Target sequence: MRLFQGDFDRQTIYGKDPVALAGSYQTMGFSNLHIVDLDGARSGQQENQAIIRSIIDSSELAVQVGGGIRSAQQLESWLDAGVARVVIGSLAIIRPRLVSEWLVSYGPEKIVLALDVTLDETGTPQLATHGWTRPGNITLWQCIDTYLDVGLQHVLCTDISRDGAMTGPNIELYAQLIGKYPQIQLQASGGVRDINDLKALDRIGLPAAISGRALLDGKIDSTELTTFLPAA

Starting nanobody (VHH) sequence: QVQLVESGGGLVQVGGSLRLSCVVSGSFSTSSYIGWYRQAPGKRREMVADIDRFGFAEYAGSVKGRFTISRDNAKKTSYLQMNNVKPEDTGVYYCRLLSRRIYWGQGTQVTVSS

The predicted pose of the binder on its target:
């Protein structure tokens, strides 16, 4: 299982020395940065891209970015900055034909779909965002099936039904996703409390997890993380 | 290997109706978007209608309520029913398949006469 550094946000980008901070995560053994929440004023996007380019040029880190991406021009601009992947959230639900075109045009390896779900009373994962062009609720399964047709490769899935709960990640949901879609490079986000949650995710064969507050709060020490951070 | 063949184009009077067909041949997944795009002289190719594997359709605002797209997955065919046609509907109509690649047909001319 790969562990992505997920605490790198807009406040971090505008912080004292974001390039040095990224270098320190690489020294800890991270090979991937997950940077979301970059939607800001239009004047901020070029500055964010310059900082991200500096991180990429000064390190071996693979960077994936998300937040506020609504157009092909914005997506292309991030790819031109050298990011490994662009993270697409609610747009994947609101405008699925457009995002399908992007998967084909820019390559499925370049795009991550961030799909937030809530479980209904039968345990079926429902998408938290609904498109106005589709009647009724759209399940996670229907959404992924549509995108597999155009070569979907990367999914970031968050069970927001556990929002604010201290119950850890939804291991059962991720196990279902892995079993149902073995071709998907699944990323788990949110709910990691301690090293045992990471071990549980690794045990089910999860390809990737995004580190969150537990690492920042010191609940997982750096010696415990070496199991999930390759020696390269 | 994948080929799209449009048919049903031609001359139609203002307010009339026309039905376009697109047959997909070759090896492909039936799990894709199949749709219709048009190009008027001197203009860019624009989406007219598109339909996914579950039967959910999208329409350009200019054709909504007048055109209907459908698909028959068993026959690998898409249909565009054009009703109440207007002069601005004149153009070359292209079938598009959005799968792991984008495939285009050669196009069929639709001409709306007054």
């Amino acid at each position: 299982m790969r562990l992505f550094q997920g605490d790198f946000d807009r406040q971090t980008i505008y912080g004292k020395d974001p390039v040095a901070l990224a270098g320190s995560y690489q020294t800890m053994g991270f090979s991937n940065l997950h940077i979301v929440d970059l939607d800001g004023a239009r004047s901020g996007q070029q500055e964010n891209q310059a900082i991200i380019r500096s991180i990429i040029d000064s390190s071996e880190l693979a960077v994936q970015v998300g937040g506020g991406i609504r157009s092909a021009q914005q997506l292309e601009s991030w790819l031109d900055a050298g990011v490994a992947r662009v993270v697409i959230g609610s747009l994947a639900i609101i405008r699925p034909r457009l995002v399908s075109e992007w998967l084909v045009s820019y390559g499925p390896e370049k795009i991550v779909l961030a799909l937030d779900v809530t479980l209904d009373e039968t345990g079926t994962p429902q998408l938290a965002t609904h498109g106005w062009t589709r009647p009724g609720n759209i399940t996670l399964w229907q959404c992924i099936d549509t995108y597999l047709d155009v070569g979907l490769q990367h999914v970031l899935c968050t069970d927001i039904s556990r929002d604010g709960a201290m119950t850890g990640p939804n291991i059962e949901l991720y196990a279902q996703l892995i079993g149902k879609y073995p071709q998907i490079q699944l990323q788990a986000s949110g709910g990691v409390r301690d090293i045992n949650d990471l071990k549980a995710l690794d045990r089910i064969g999860l390809p990737a997890a995004i580190s969150g507050r537990a690492l920042l709060d010191g609940k997982i020490d750096s010696t415990e993380l070496t199991t999930f951070l390759p020696a390269a | 290997q994948v080929q799209l063949v449009e048919s049903g184009g031609g001359l139609v009077q203002v307010g009339g109706s026309l039905r376009l067909s697109c047959v997909v041949s070759g090896s492909f997944s039936t799990s894709s978007y199949i749709g219709w795009y048009r190009q008027a002289p001197g203009k860019r190719r624009e989406m007219v209608a598109d339909i996914d594997r579950f039967g959910f359709a999208e329409y350009a605002g200019s054709v909504k309520g007048r055109f209907t797209i459908s698909r028959d997955n068993a026959k690998k065919t898409s249909y565009l029913q054009m009703n109440n046609v207007k002069p601005e509907d004149t153009g070359v109509y292209y079938c598009r398949l959005l799968s792991r690649r984008i495939y285009w047909g050669q196009g069929t001319q639709v001409t709306v006469s007054s």

The target is 1-(5-phosphoribosyl)-5-[(5-phosphoribosylamino)methylideneamino] imidazole-4-carboxamide isomerase. The site spans two of its helices, one bearing R97, S100, E101 and V104 and the other Q142, D145, T146, D149 and V150, together with nearby loops. Numbering is sequential along each chain and follows no antibody scheme. All structures and effects on binding are computed rather than measured.

## Design 1: S99G and I102T

Both replacements lie in CDR3, where S99 grazes target V104, D149 and V150, and I102 rests against target V104. The pair is computed to be unfavorable, and the starting design remains the running best. G99 keeps the same marginal contacts, while T102 only brushes V104. Lost hydrophobic packing or a more flexible loop could be responsible.

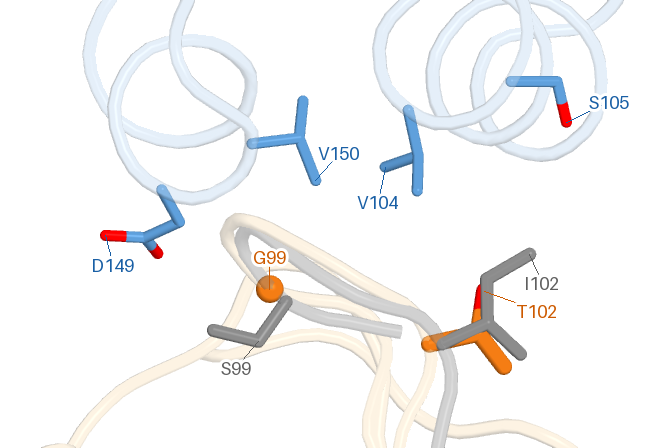
S99G and I102T near target V104, D149 and V150, with old side chains in gray, new ones in orange and target residues in blue. In every panel, a dashed line is a polar contact in that particular model; the text follows the consensus of the predictions, so the two can differ.

## Design 2: D50E

D50 in CDR2 lies against target R97. With glutamate here, the nanobody is expected to be a much weaker binder, and the replacement is dropped. The complex cannot be modelled reliably. Since the charge is unchanged, the extra methylene may be hard to accommodate beside R97.

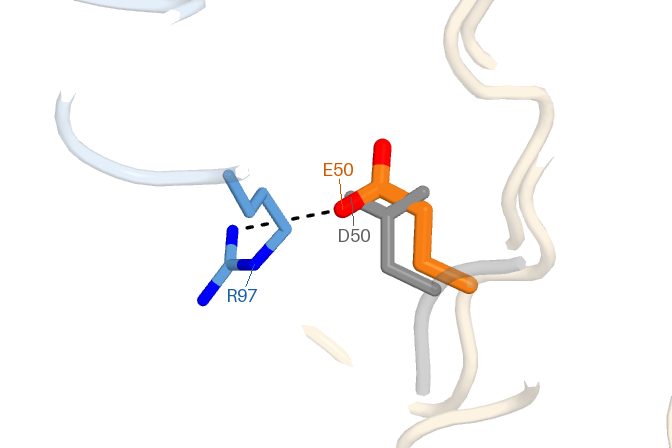
D50E beside target R97.

## Design 3: Y33Q and I102P

Y33 in CDR1 contacts target R97 and S100, and I102 in CDR3 contacts target V104. Replacing both is computed to be strongly unfavorable, so neither change is kept. No dependable binding mode emerges. Removing the aromatic ring or constraining the backbone with proline could each contribute.

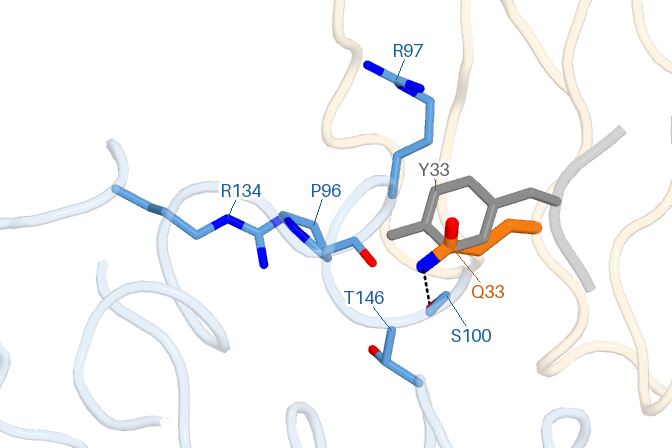
Y33Q with target P96, R97 and S100.

## Design 4: R96H and S99H

In CDR3, R96 forms a salt bridge with target E101 while sitting near the like charge of target R97, and S99 skims target V104, D149 and V150. The double replacement is expected to give a far weaker binder and is discarded. Its placement on the target is uncertain. Histidine, shorter than arginine and mostly neutral, probably cannot sustain the salt bridge, although S99H may share the blame.

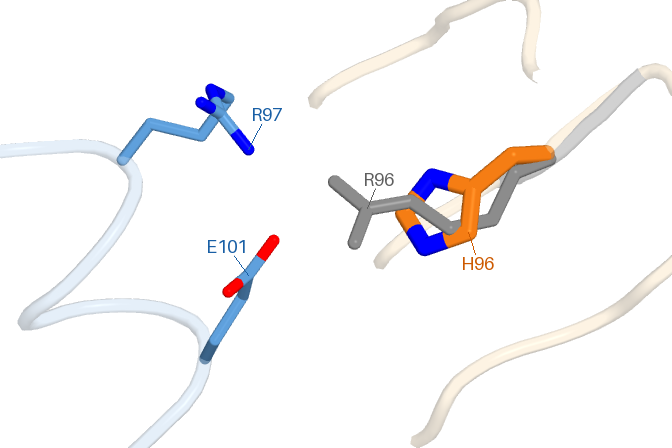
R96H near target R97 and E101, with the variant laid onto the earlier design's pose.

## Design 5: S31R

S31 in CDR1 makes only glancing contact with target D149. Arginine here is computed to be highly unfavorable, and serine stays. There is no reliable model of the complex to explain the loss, but a nearby acid is evidently not enough to make a long, basic side chain fit.

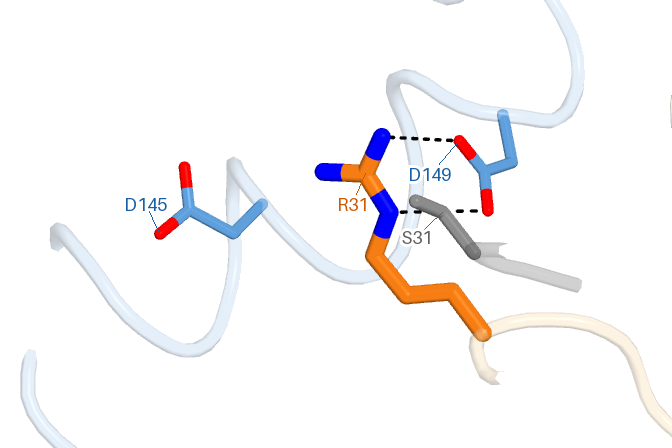
S31R near target D145 and D149.

## Design 6: T30G

T30 in CDR1 has no persistent contact with the target. The glycine design is expected to be a stronger binder and becomes the running best. G30 only grazes target D149, but binder R53 now packs against that residue, and binder L98 against target V150. Glycine's backbone freedom may let the loops settle closer to this helix.

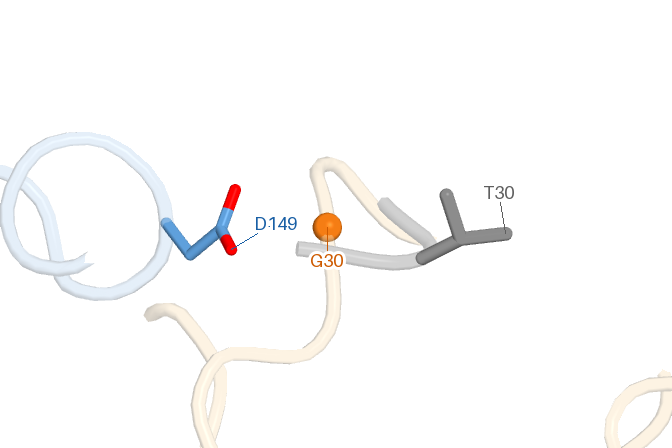
T30G near target D149, with the old binder laid onto the new pose.

## Design 7: S32A

S32 in CDR1 hydrogen-bonds to the backbone of target T146. Removing its hydroxyl is computed to be favorable, and S32A joins T30G in the running best. The A32 backbone hydrogen-bonds to target D149 and binder R53 gains packing against target T146, while binder Y37 loses a hydrogen bond to target E101. The small methyl group may allow a better fit around D149.

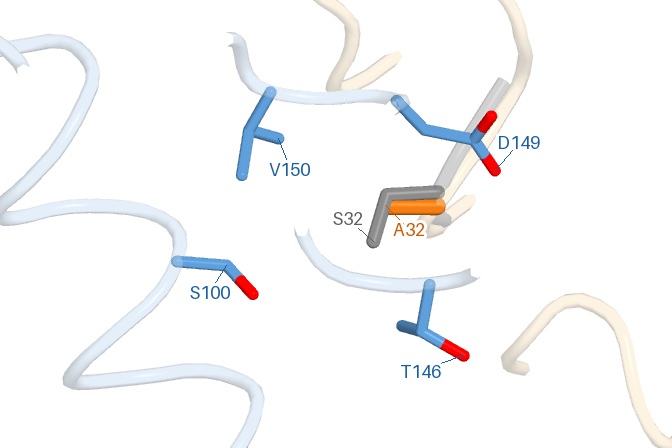
S32A with target S100, T146, D149 and V150.

## Design 8: R53K

R53 in CDR2 lies along target D145, T146 and D149, forming a salt bridge with the last. Lysine is computed to be roughly neutral, and arginine is retained. K53 preserves the salt bridge and the packing against T146 and D149, though the D145 contact and binder A32's hydrogen bond disappear. A flexible, positive side chain seems to be what matters at this acidic patch.

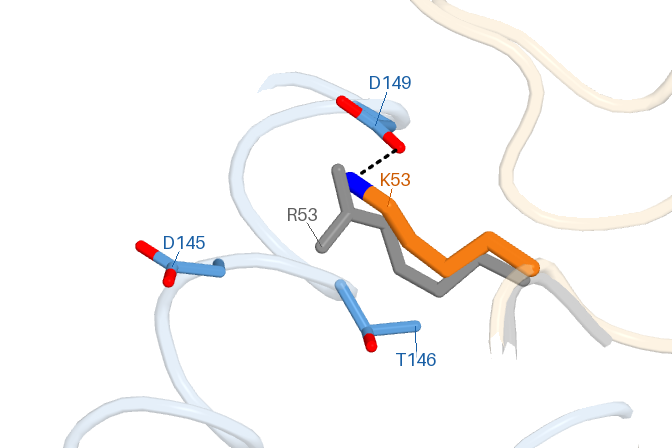
R53K facing target D145, T146 and D149.

## Design 9: Y33R

Y33 in CDR1 rests on target R97 and hydrogen-bonds to its backbone. The arginine design is expected to be a weaker binder and is set aside. R33 still contacts R97, but the hydrogen bond is gone, and among other shifts binder Y37 switches its hydrogen bond from target R97 to E101. A positive charge probably suits the neighboring arginine less well than an aromatic ring does.

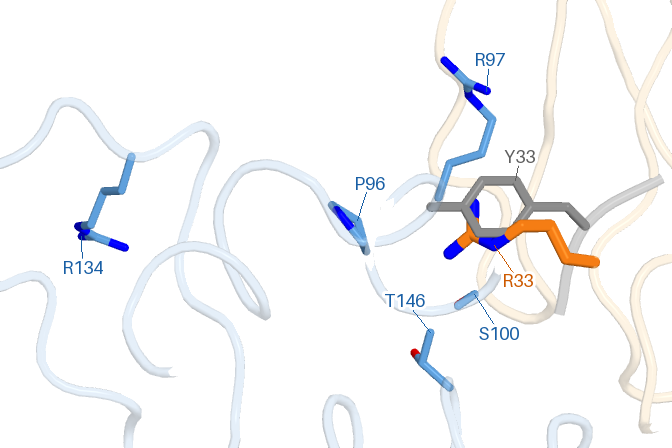
Y33R with target P96, R97 and S100.

## Design 10: D50G and A57L

In CDR2, D50 sits against target R97, and A57 lightly touches target T133. Together the replacements are computed to be very unfavorable, leaving the running best unchanged. The nanobody docks differently, with G50 just reaching target W132 and L57 target R70. Taken with D50E, this suggests that aspartate fits particularly well, although the bulkier leucine could also be at fault.

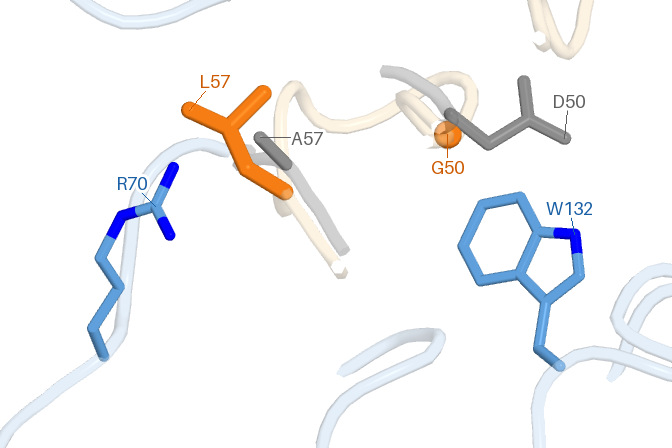
D50G and A57L near target R70 and W132, with the old binder laid onto the new pose.

## Design 11: F54Q

F54 in CDR2 leans on target Q142. With glutamine, the design is expected to bind about as well as the running best, and it is not carried forward. Q54 packs against the same residue, suggesting that this polar surface does not require an aromatic ring.

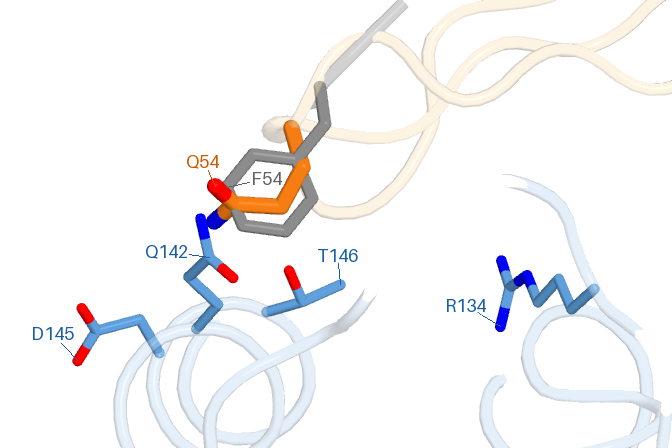
F54Q near target Q142, D145 and T146.

## Design 12: L98H

L98 in CDR3 spans the two helices, contacting target S100, E101, V104 and V150. Histidine is computed to be strongly unfavorable, so leucine remains. The binding mode changes, leaving H98 in faint contact with target T129. A rigid, polar ring is probably a poor match for the valine-lined surface that leucine covers.

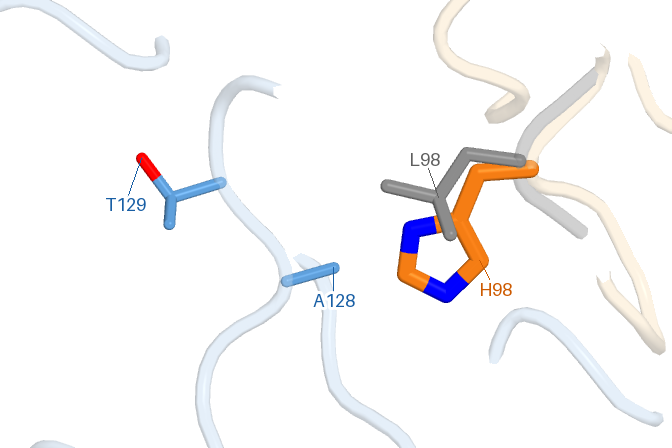
L98H near target A128 and T129, with the old binder laid onto the new pose.

## Design 13: R53Y

Tyrosine replaces the CDR2 arginine that contacts target D145 and T146 and pairs with target D149. The result is expected to be a weaker binder and is not kept. Y53 finds no lasting contact, and binder A32 loses its hydrogen bond to D149. New contacts from binder Y37 and F54 apparently fail to offset the lost charge pairing.

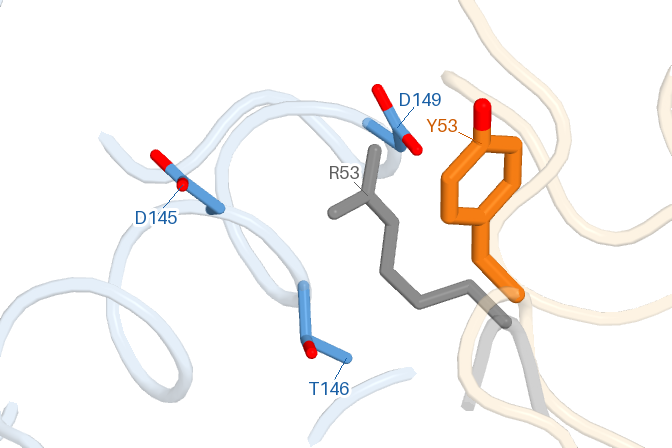
R53Y facing target D145, T146 and D149.

## Design 14: F28V and F54N

F28 in CDR1 has no sustained target contact, while F54 in CDR2 rests against target Q142. This pair is computed to be favorable, and both replacements enter the running best. V28 likewise makes no lasting contact. N54 keeps the packing and adds hydrogen bonds to target T146 and the Q142 backbone. The backbone of binder S31 also bonds to target D149, while binder L98 loses its packing against target V104. Asparagine's shorter reach may position its amide better than glutamine's, but its contribution cannot be separated from that of F28V.

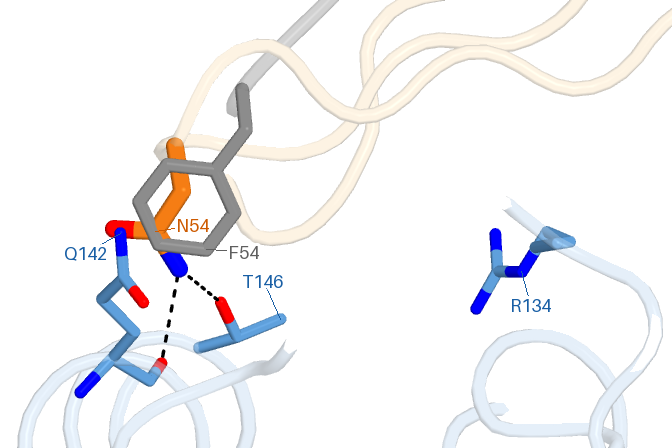
F54N with target R134, Q142 and T146.

## Design 15: R53Y

The tyrosine replacement is now made alongside V28 and N54, in a design where binder R53 contacts target T146 and forms salt bridges with target D145 and D149. This design is expected to be a much weaker binder, and the running best stands. Y53 again fails to engage. Binder N54 loses its hold on target Q142 and binder F56 on target I138, although binder L98 regains target V104. The larger penalty may reflect arginine's more extensive charge pairing here, which could anchor the rest of CDR2.

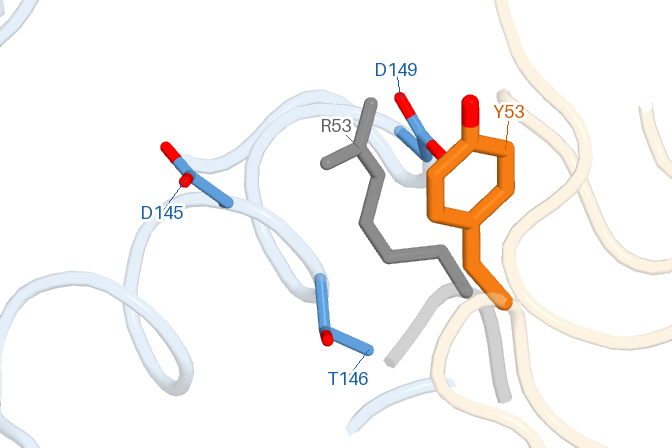
R53Y beside target D145, T146 and D149.

## The final design

The overall best is design 14, carrying T30G, S32A, F28V and F54N. It is expected to be a much stronger binder than the starting nanobody, and its interface is modelled with confidence.

Final sequence: QVQLVESGGGLVQVGGSLRLSCVVSGSVSGSAYIGWYRQAPGKRREMVADIDRNGFAEYAGSVKGRFTISRDNAKKTSYLQMNNVKPEDTGVYYCRLLSRRIYWGQGTQVTVSS

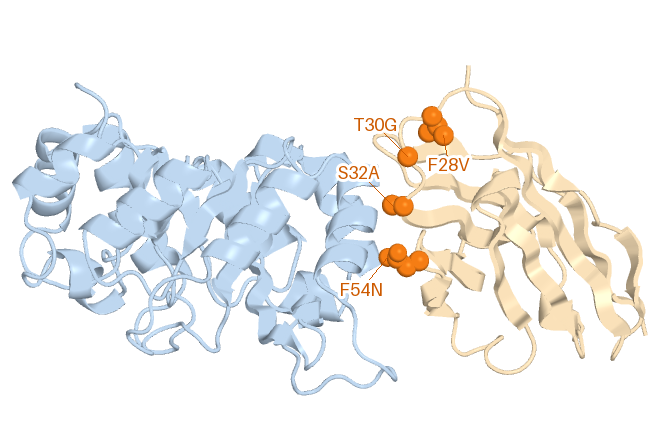
The whole final complex, with the target in pale blue, the binder in pale orange and side chains that differ from the start as orange spheres.

The predictions favor a binder that engages both helices. Around target R97, they favor keeping tyrosine at binder position 33 and a short acid at 50, supported by a hydrogen bond from Y37 and a salt bridge from E58. Along the same helix, the best design pairs binder R96 with target E101, lays aliphatic L98 against target S100 and E101, and covers target V104 with I102. Positions 96 and 102 were changed only in combination, so their individual needs are less certain.

On the acidic helix, the predictions favor a long, positive side chain at binder position 53, facing target D145 and D149, and small residues at 30 and 32, where the CDR1 backbone approaches D149. A short amide at 54 appears to suit target Q142 and T146, at least alongside F28V. The predictions argue against arginine at binder position 31 or 33, a longer acid at 50, tyrosine at 53 and histidine at 98.